Reshaping a nanobody against the zinc chelation protein SecC

The target was the bacterial zinc chelation protein SecC, possibly a single domain of it, with this sequence: MGVAKLGTKRRPAVVRVRTEERAMEILDLCNEHGIQVIIGIEPDEQENISDVERILSKPAPAKAPPRVGRNDYCPCGSGKKYKKCCARLAPGA

The binding site combined one face of a helix with neighbouring strands and loops. The starting binder was a 126-residue nanobody: EVQLLESGGGEVQPGGSLRLSCAASGFTFSSYFMSWYRQAPGKQREWVSTISIRGSTAYAESVKGRFTISRDNAKNTLYLQMSSLRAEDTAVYYCAALDIDGDTGWIRFNGEATYWGQGTLVTVKP

The two are predicted to dock like this:
Amino acid sequence: MGVAKLGTKRRPAVVRVRTEERAMEILDLCNEHGIQVIIGIEPDEQENISDVERILSKPAPAKAPPRVGRNDYCPCGSGKKYKKCCARLAPGA
Amino acid sequence: EVQLLESGGGEVQPGGSLRLSCAASGFTFSSYFMSWYRQAPGKQREWVSTISIRGSTAYAESVKGRFTISRDNAKNTLYLQMSSLRAEDTAVYYCAALDIDGDTGWIRFNGEATYWGQGTLVTVKP
């Protein structure tokens, strides 16, 4: 059993826009590409259409060095994962 | 009982015009985004146009400038004014009502609607 593919009935793209007009633009784009979508219209929130952008773009070749993720070991040398070490707590003053 | 009843389809020459109507009953029409879809013989159903609750509209590229969607909430009726008709516009046209996702308050635009009409046939002859 594989992971549900983004933009399908089992895992629709979820986007937030600020206006009904923008929602209609996103609807047009999604229908053109066969993307199943749920669209929230929230005038007071930042627009977020990253699910649709991810589906429509191809991954760029990675050239950047690896970044420290939450599950990576902390760069402080403690041997603990970053999320359990430096990321969980703000540094003291 | 929910009903969406399309009318106004028929046969027309290229360049002609038709106005489709969709009479709605059994639900709060003014609270739904309303759409037209169409399905040509042997093809998948395709989106044509959507009108929001507040009257914002969107159109498939193939119909922009030729089709106009509108709604009359006082009459619970959705319209599609079609002009400059072409042979490729031949299809069964479906009225659809799109509900808000009950848990999120968001709208599902996935080619599946909460309510569908039975369709009205538009034939554009060469």
């Amino acid at each position: 059993m594989g992971v549900a593919k983004l933009g399908t009935k089992r895992r629709p793209a979820v986007v937030r826009v600020r206006t009904e007009e923008r929602a209609m633009e996103i609807l047009d784009l999604c229908n053109e590409h066969g993307i199943q979508v749920i669209i929230g219209i929230e005038p007071d929130e930042q627009e977020n259409i990253s699910d649709v952008e991810r589906i429509l773009s191809k991954p760029a070749p990675a050239k950047a060095p690896p970044r420290v993720g939450r599950n990576d070991y902390c760069p402080c040398g403690s041997g603990k994962k970053y999320k359990k070490c430096c990321a969980r707590l703000a540094p003291g003053a | 009982e929910v009903q969406l009843l399309e009318s106004g389809g028929g046969e027309v020459q290229p360049g002609g015009s038709l106005r489709l109507s969709c009479a709605a009953s059994g639900f709060t029409f003014s609270s739904y985004f309303m759409s037209w879809y169409r399905q040509a013989p042997g093809k998948q159903r395709e989106w044509v146009s959507t009108i929001s609750i507040r009257g914002s509209t969107a159109y498939a590229e193939s119909v922009k400038g030729r089709f106009t969607i509108s709604r009359d909430n006082a009459k619970n009726t959705l319209y599609l004014q079609m002009s400059s008709l072409r042979a490729e516009d031949t299809a069964v046209y479906y009225c659809a009502a799109l509900d808000i996702d009950g848990d999120t308050g968001w709208i599902r635009f996935n080619g599946e609607a909460t309510y569908w009409g039975q369709g009205t046939l538009v034939t554009v002859k060469p």

Numbering is sequential along each chain, with no antibody scheme. All structures and binding changes here were predicted by computation, not observed in experiments.

The target's helix presented Glu20, Glu21, Met24, Leu27, Asp28 and Asn31, which lay mainly against the nanobody's CDR2 loop, Phe33 and Trp47. The nanobody's CDR3 loop ran along the target strand from Val37 to Ile41. Each round made replacements in the current lead, the best design up to that point, and was judged against it.

Round 1 tried S52F/R108S. Binder Ser52 had hydrogen-bonded to target Glu20, and binder Arg108 had rested on target Ile38. The variant ranked worse and could not be placed reliably on the target. Phenylalanine lacks serine's hydroxyl and needs much more room, a plausible cause, though shortening the arginine may also have mattered.

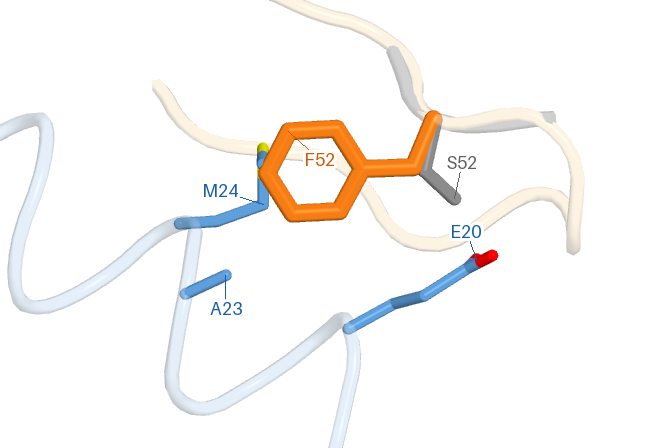
S52F laid onto the earlier pose near target Glu20, Ala23 and Met24, with the old side chain gray, the new one orange and target residues blue. In every panel, a dashed line is a polar contact in that particular model; the text goes by what most predictions agree on, which may be fewer bonds.

Round 2 made S56A/I107V, where the serine had touched target Glu20 and the isoleucine had shared a backbone hydrogen bond with target Ile39. Predicted binding was stronger, and this became the current lead. Ala56 lay against target Glu21 and Met24, while Val107 kept the backbone bond. A methyl group may suit the methionine's nonpolar surface, and valine, branched at its beta carbon like isoleucine, favors a strand shape.

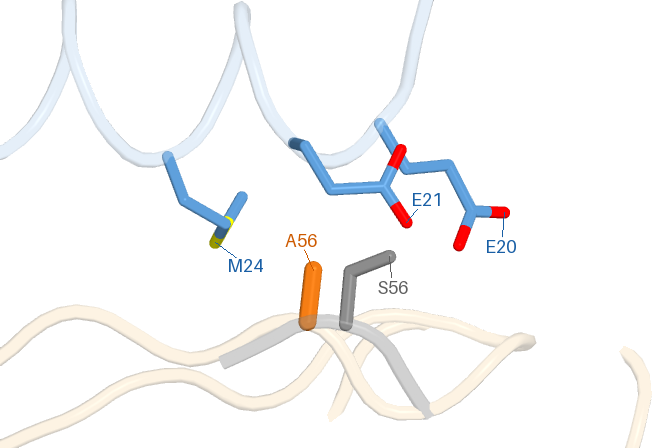
S56A beside target Glu20, Glu21 and Met24.

In round 3, A56V/A58F enlarged two alanines, the first on target Glu21 and Met24, the second on Met24 and Leu27. Computed binding went down sharply, and no dependable complex emerged. CDR2 probably sat too close to the helix to accept the added bulk at one or both positions.

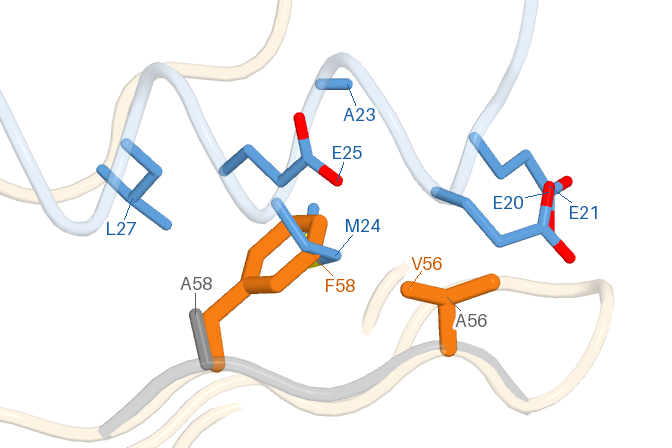
A56V/A58F laid onto the earlier pose, with target residues including Glu21, Met24 and Leu27.

Round 4 tested S52I/N110D. The serine had bonded to target Glu20, while the asparagine had only grazed target Lys9, Gln36 and Val37. Predicted affinity was far lower, with the binder's position unresolved. As in round 1, a larger nonpolar group displaced the Ser52 hydroxyl, making that replacement the likelier cause.

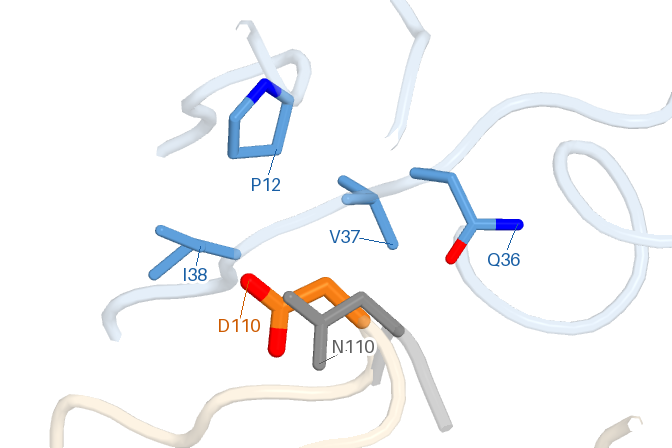
N110D near target Pro12, Gln36, Val37 and Ile38.

Round 5 introduced I53L/I100F. Binder Ile53 had scarcely reached target Glu20, and binder Ile100 had no persistent partner. The design ranked better and was carried forward. Neither new side chain gained a contact, but binder Trp106 now met target Val15, and binder Val107 leaned on target Ile39. The benefit may have come indirectly, through loop shape.

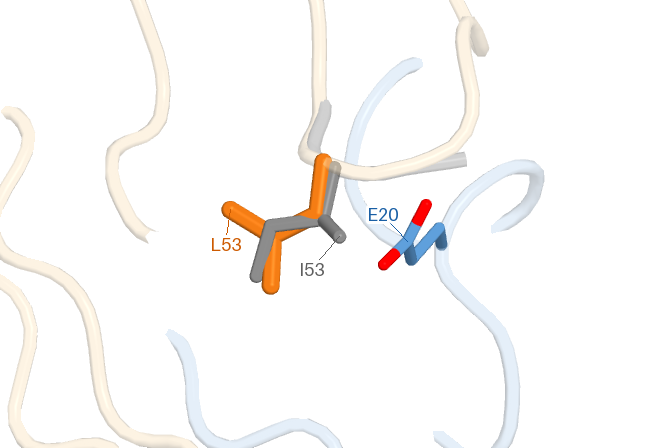
I53L near target Glu20.

Round 6 brought A56N/W106V. The alanine had touched target Glu20, Glu21 and Met24, and the tryptophan had covered target Val14, Val15 and Ile38 through Gly40 while hydrogen-bonding to Glu42. Predicted binding was weaker. Asn56 added a hydrogen bond to the backbone of target Glu21, but Val106 hardly reached the strand. Losing the broad aromatic surface probably outweighed any polar gain.

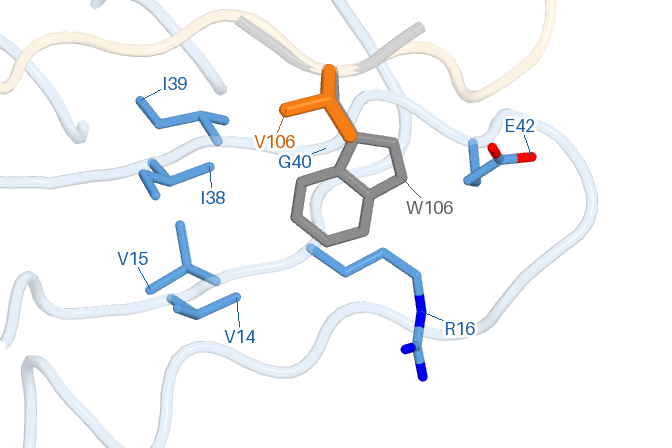
W106V with target Val14 through Arg16, Ile38 through Gly40, and Glu42.

T50Q/Y59N followed in round 7, replacing a threonine seated on target Met24 and Leu27 and a tyrosine that skimmed target Asp28. It ranked far worse and gave no trustworthy pose. A longer, polar glutamine likely fitted poorly against that hydrophobic patch, although the lost tyrosine could have contributed.

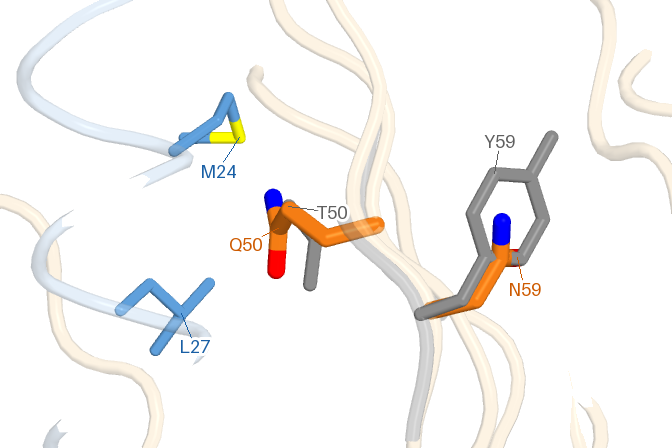
T50Q/Y59N laid onto the earlier pose beside target Met24 and Leu27.

Round 8 made T50Y/R54Y, changing the same threonine and an arginine that held target Glu20 through a salt bridge and a backbone hydrogen bond. Computed binding went far down, leaving the bound arrangement uncertain. A ring at binder position 50 may have crowded the helix, and tyrosine at 54 could not supply the charge pairing.

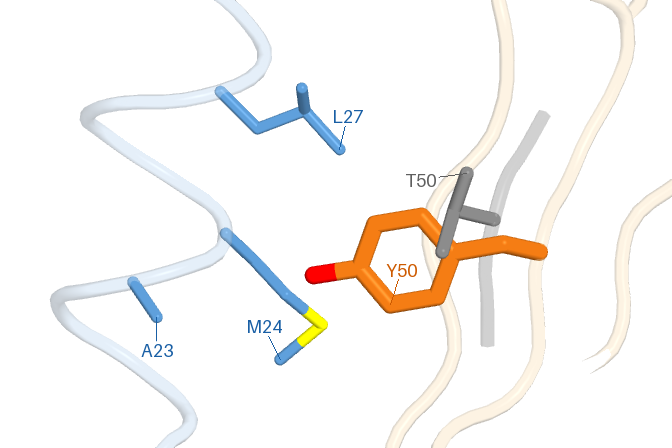
T50Y beside target Ala23, Met24 and Leu27.

In round 9, T57A/E112K altered a threonine lightly touching target Met24 and a glutamate salt-bridged to target Lys9. Predicted affinity was lower. Ala57 remained marginal, while Lys112 found no lasting contact. The charge reversal was the likely cause, since it exchanged an attraction for two positive side chains.

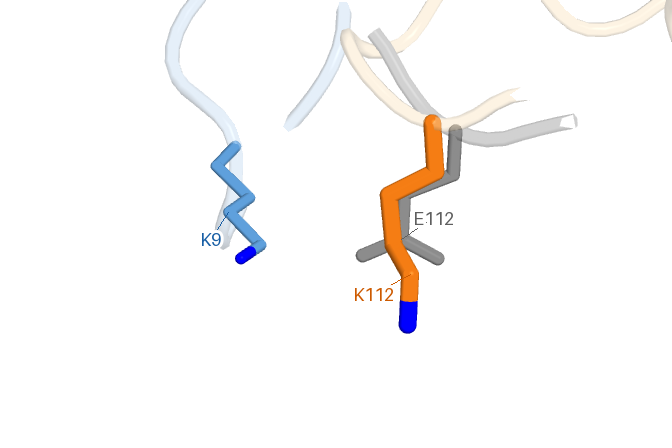
E112K near target Lys9.

Round 10 tried D99L/W106Y. The aspartate had no regular target contact, and the tryptophan still spanned the target strands and bonded to Glu42. Computed binding went up, giving a new current lead. Tyr106 covered target Val14 and Ile38 through Gly40 and kept the Glu42 hydrogen bond, while Leu99 stayed off the interface. Together with round 6, this suggested that binder position 106 suited an aromatic hydrogen-bond donor, though either replacement could have supplied the gain.

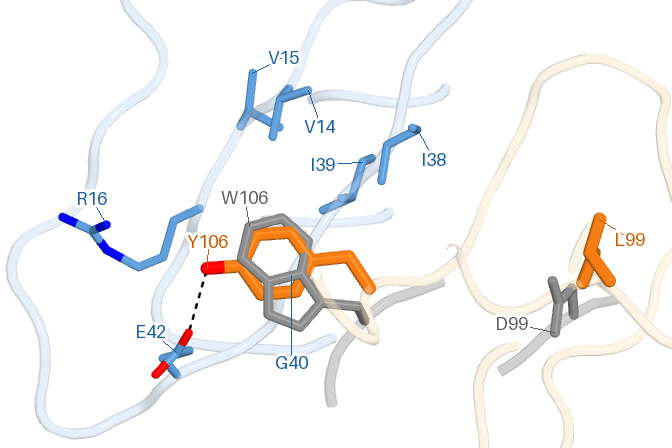
D99L/W106Y with target residues including Val14, Ile38, Gly40 and Glu42.

Round 11 tested A58M/Y59H. The alanine had sat on target Met24 and Leu27, and the tyrosine's backbone had bonded to target Asp28. Predicted binding was much weaker, with no convincing placement. This second loss with a large residue at binder position 58 again pointed to limited room.

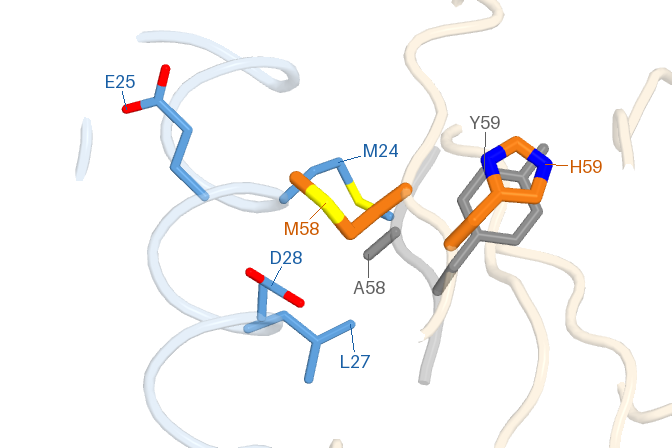
A58M/Y59H beside target Met24, Glu25, Leu27 and Asp28.

Round 12 made T104F/V107L, where the threonine had brushed target Ile38 and the valine had paired with the backbone of target Ile39. The variant ranked far worse. Leu107 retained that bond and Phe104 merely grazed target Glu42, so the contacts did not explain the size of the loss. Leucine's weaker preference for strands was one possibility.

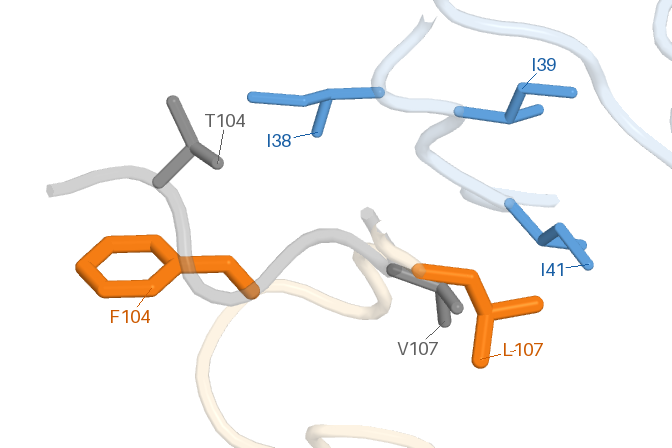
T104F/V107L near target Ile38, Ile39 and Ile41.

In round 13 came F109H/G111A. The phenylalanine had nestled among target Met24, Leu27, Val37 and Ile39, bonding to the Val37 backbone, and the glycine had lain at the fringe of target Gln36. Predicted affinity was much lower, and the pose was unreliable. The smaller, more polar histidine probably matched this hydrophobic cluster poorly, while alanine may have restricted the loop.

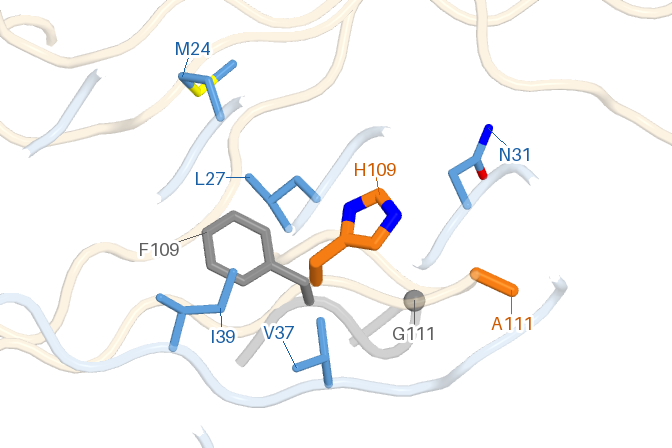
F109H/G111A with target Met24, Leu27, Asn31, Val37 and Ile39.

Round 14 introduced R54G/L98D. The arginine had lain against target Glu20 and bonded to it through the backbone, whereas the leucine had no stable target contact. Predicted binding was far stronger, and both replacements entered the current lead. Gly54 kept the backbone bond, which evidently needed no side chain, and Asp98 remained without a target partner. Binder Trp47, Val107 and Arg108 gained contacts with target Asp28, Ile39 and the Lys9 backbone, respectively, as a few others faded. The loops may have settled differently, but no single contact clearly explained the gain.

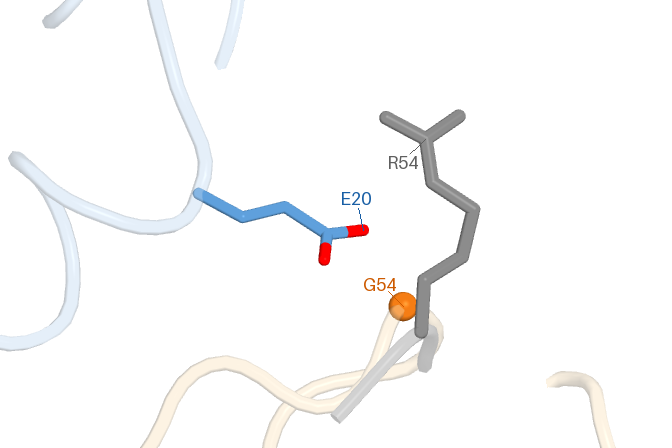
R54G near target Glu20, with the old binder laid onto the new pose.

Round 15 tried F33P/G105A. The phenylalanine had touched target Met24, and the glycine had shared a backbone hydrogen bond with target Ile41. Computed binding went down steeply, without a well-defined complex. Proline removed an aromatic contact and may have distorted CDR1, and alanine may have hindered a backbone shape open to glycine.

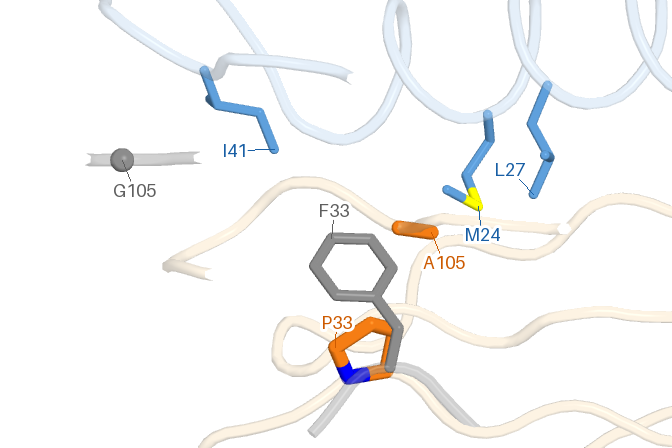
F33P/G105A laid onto the earlier pose near target Met24, Leu27 and Ile41.

In round 16, T57M/V107W replaced a threonine at the edge of target Met24 and the valine that both touched and bonded to target Ile39. It ranked far worse. Met57 stayed peripheral, and Trp107 kept the backbone bond but lost the packing. Binder Phe100 and Gly105 also lost their hold on target Ile41, suggesting that the large ring disturbed CDR3 along the strand.

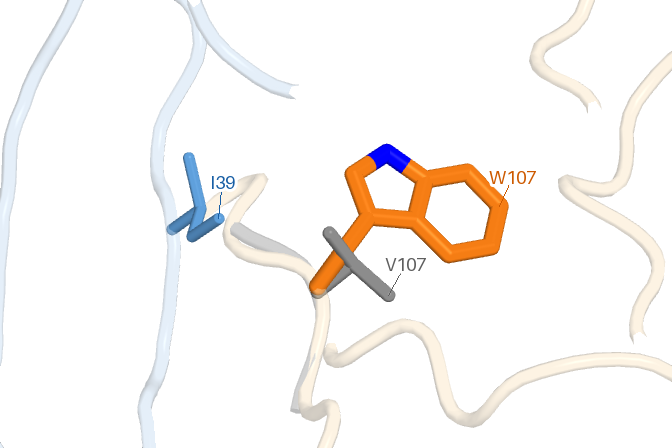
V107W beside target Ile39.

Round 17 tested T50M/G54N, changing the threonine on target Met24 and Leu27 and the glycine bonded to target Glu20. Predicted affinity was far lower, and the binder had no clear placement. Polar, aromatic and now flexible nonpolar replacements of binder Thr50 had all accompanied large losses. Size was the likely common factor, though none was tested alone.

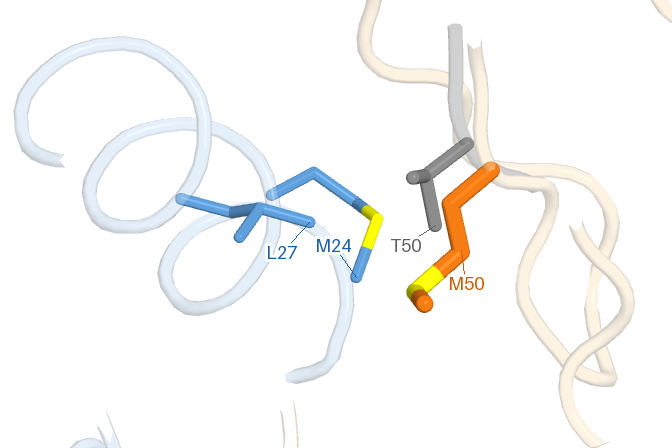
T50M beside target Met24 and Leu27.

Round 18 combined V107Y/F109H. Both old residues had paired with the target strand's backbone and touched its Ile39, and the phenylalanine had also reached target Leu27. Predicted binding was far weaker, with no credible pose. This fitted the earlier signs against bulk at binder position 107 and polarity at 109, without separating them.

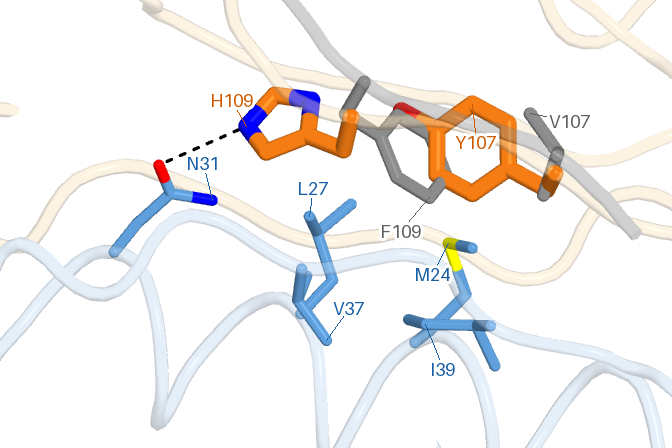
V107Y/F109H with target Met24, Leu27, Asn31, Val37 and Ile39.

Round 19 made S52Y/G105V. The serine had bonded to target Glu20 and touched Met24, and the glycine had paired with the backbone of target Ile41. The design ranked far worse and could not be positioned with confidence. Every enlargement tried at either position had come with a loss, consistent with tight space or backbone constraints.

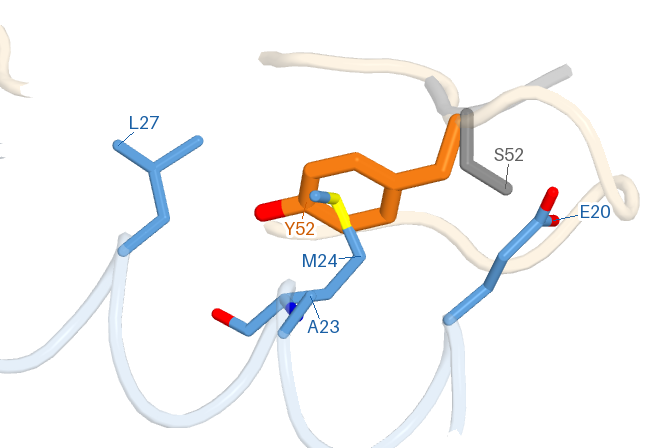
S52Y laid onto the earlier pose near target Glu20, Ala23, Met24 and Leu27.

The best design overall came from round 14. It carried I53L/R54G/S56A/L98D/D99L/I100F/W106Y/I107V, ranked far better than the start and had a confidently predicted interface. Its sequence was: EVQLLESGGGEVQPGGSLRLSCAASGFTFSSYFMSWYRQAPGKQREWVSTISLGGATAYAESVKGRFTISRDNAKNTLYLQMSSLRAEDTAVYYCAADLFDGDTGYVRFNGEATYWGQGTLVTVKP

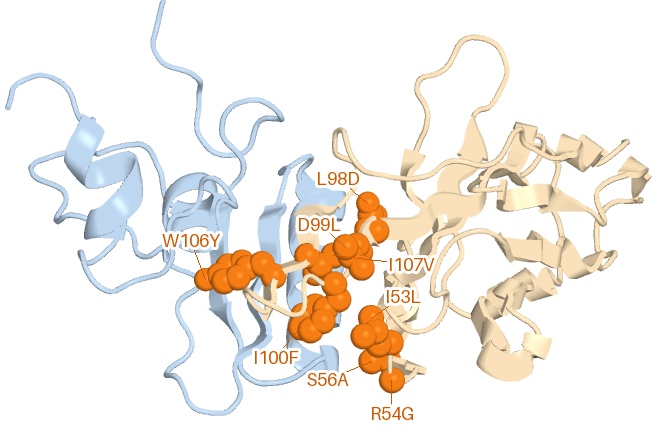
The whole final complex, with the target pale blue, the binder pale orange and side chains differing from the start as orange spheres.

Because replacements always came in pairs, preferences at single positions remained inferences. Against the target helix, the predictions favored small binder residues: Thr50 and Ala58 at the Met24 and Leu27 patch, Ser52 and Gly54 hydrogen-bonding to Glu20, and Ala56 beside Glu21. Around them, binder Phe33 and Trp47 supplied aromatic contacts, and binder Lys64 formed a salt bridge with target Asp28.

Along the target strand, the predictions favored a CDR3 paired backbone to backbone through a flexible Gly105, a compact, beta-branched Val107 and a hydrophobic Phe109. They also favored an aromatic residue at binder position 106 over target Val14 and Ile38, with binder Phe100 resting on target Ile41. For stronger predicted binding, the changes to avoid in the binder were added bulk at 50, 52, 56, 58 or 105, leucine or large rings at 107, proline at 33, a small side chain at 106, histidine at 109, and a positive charge at 112 facing target Lys9.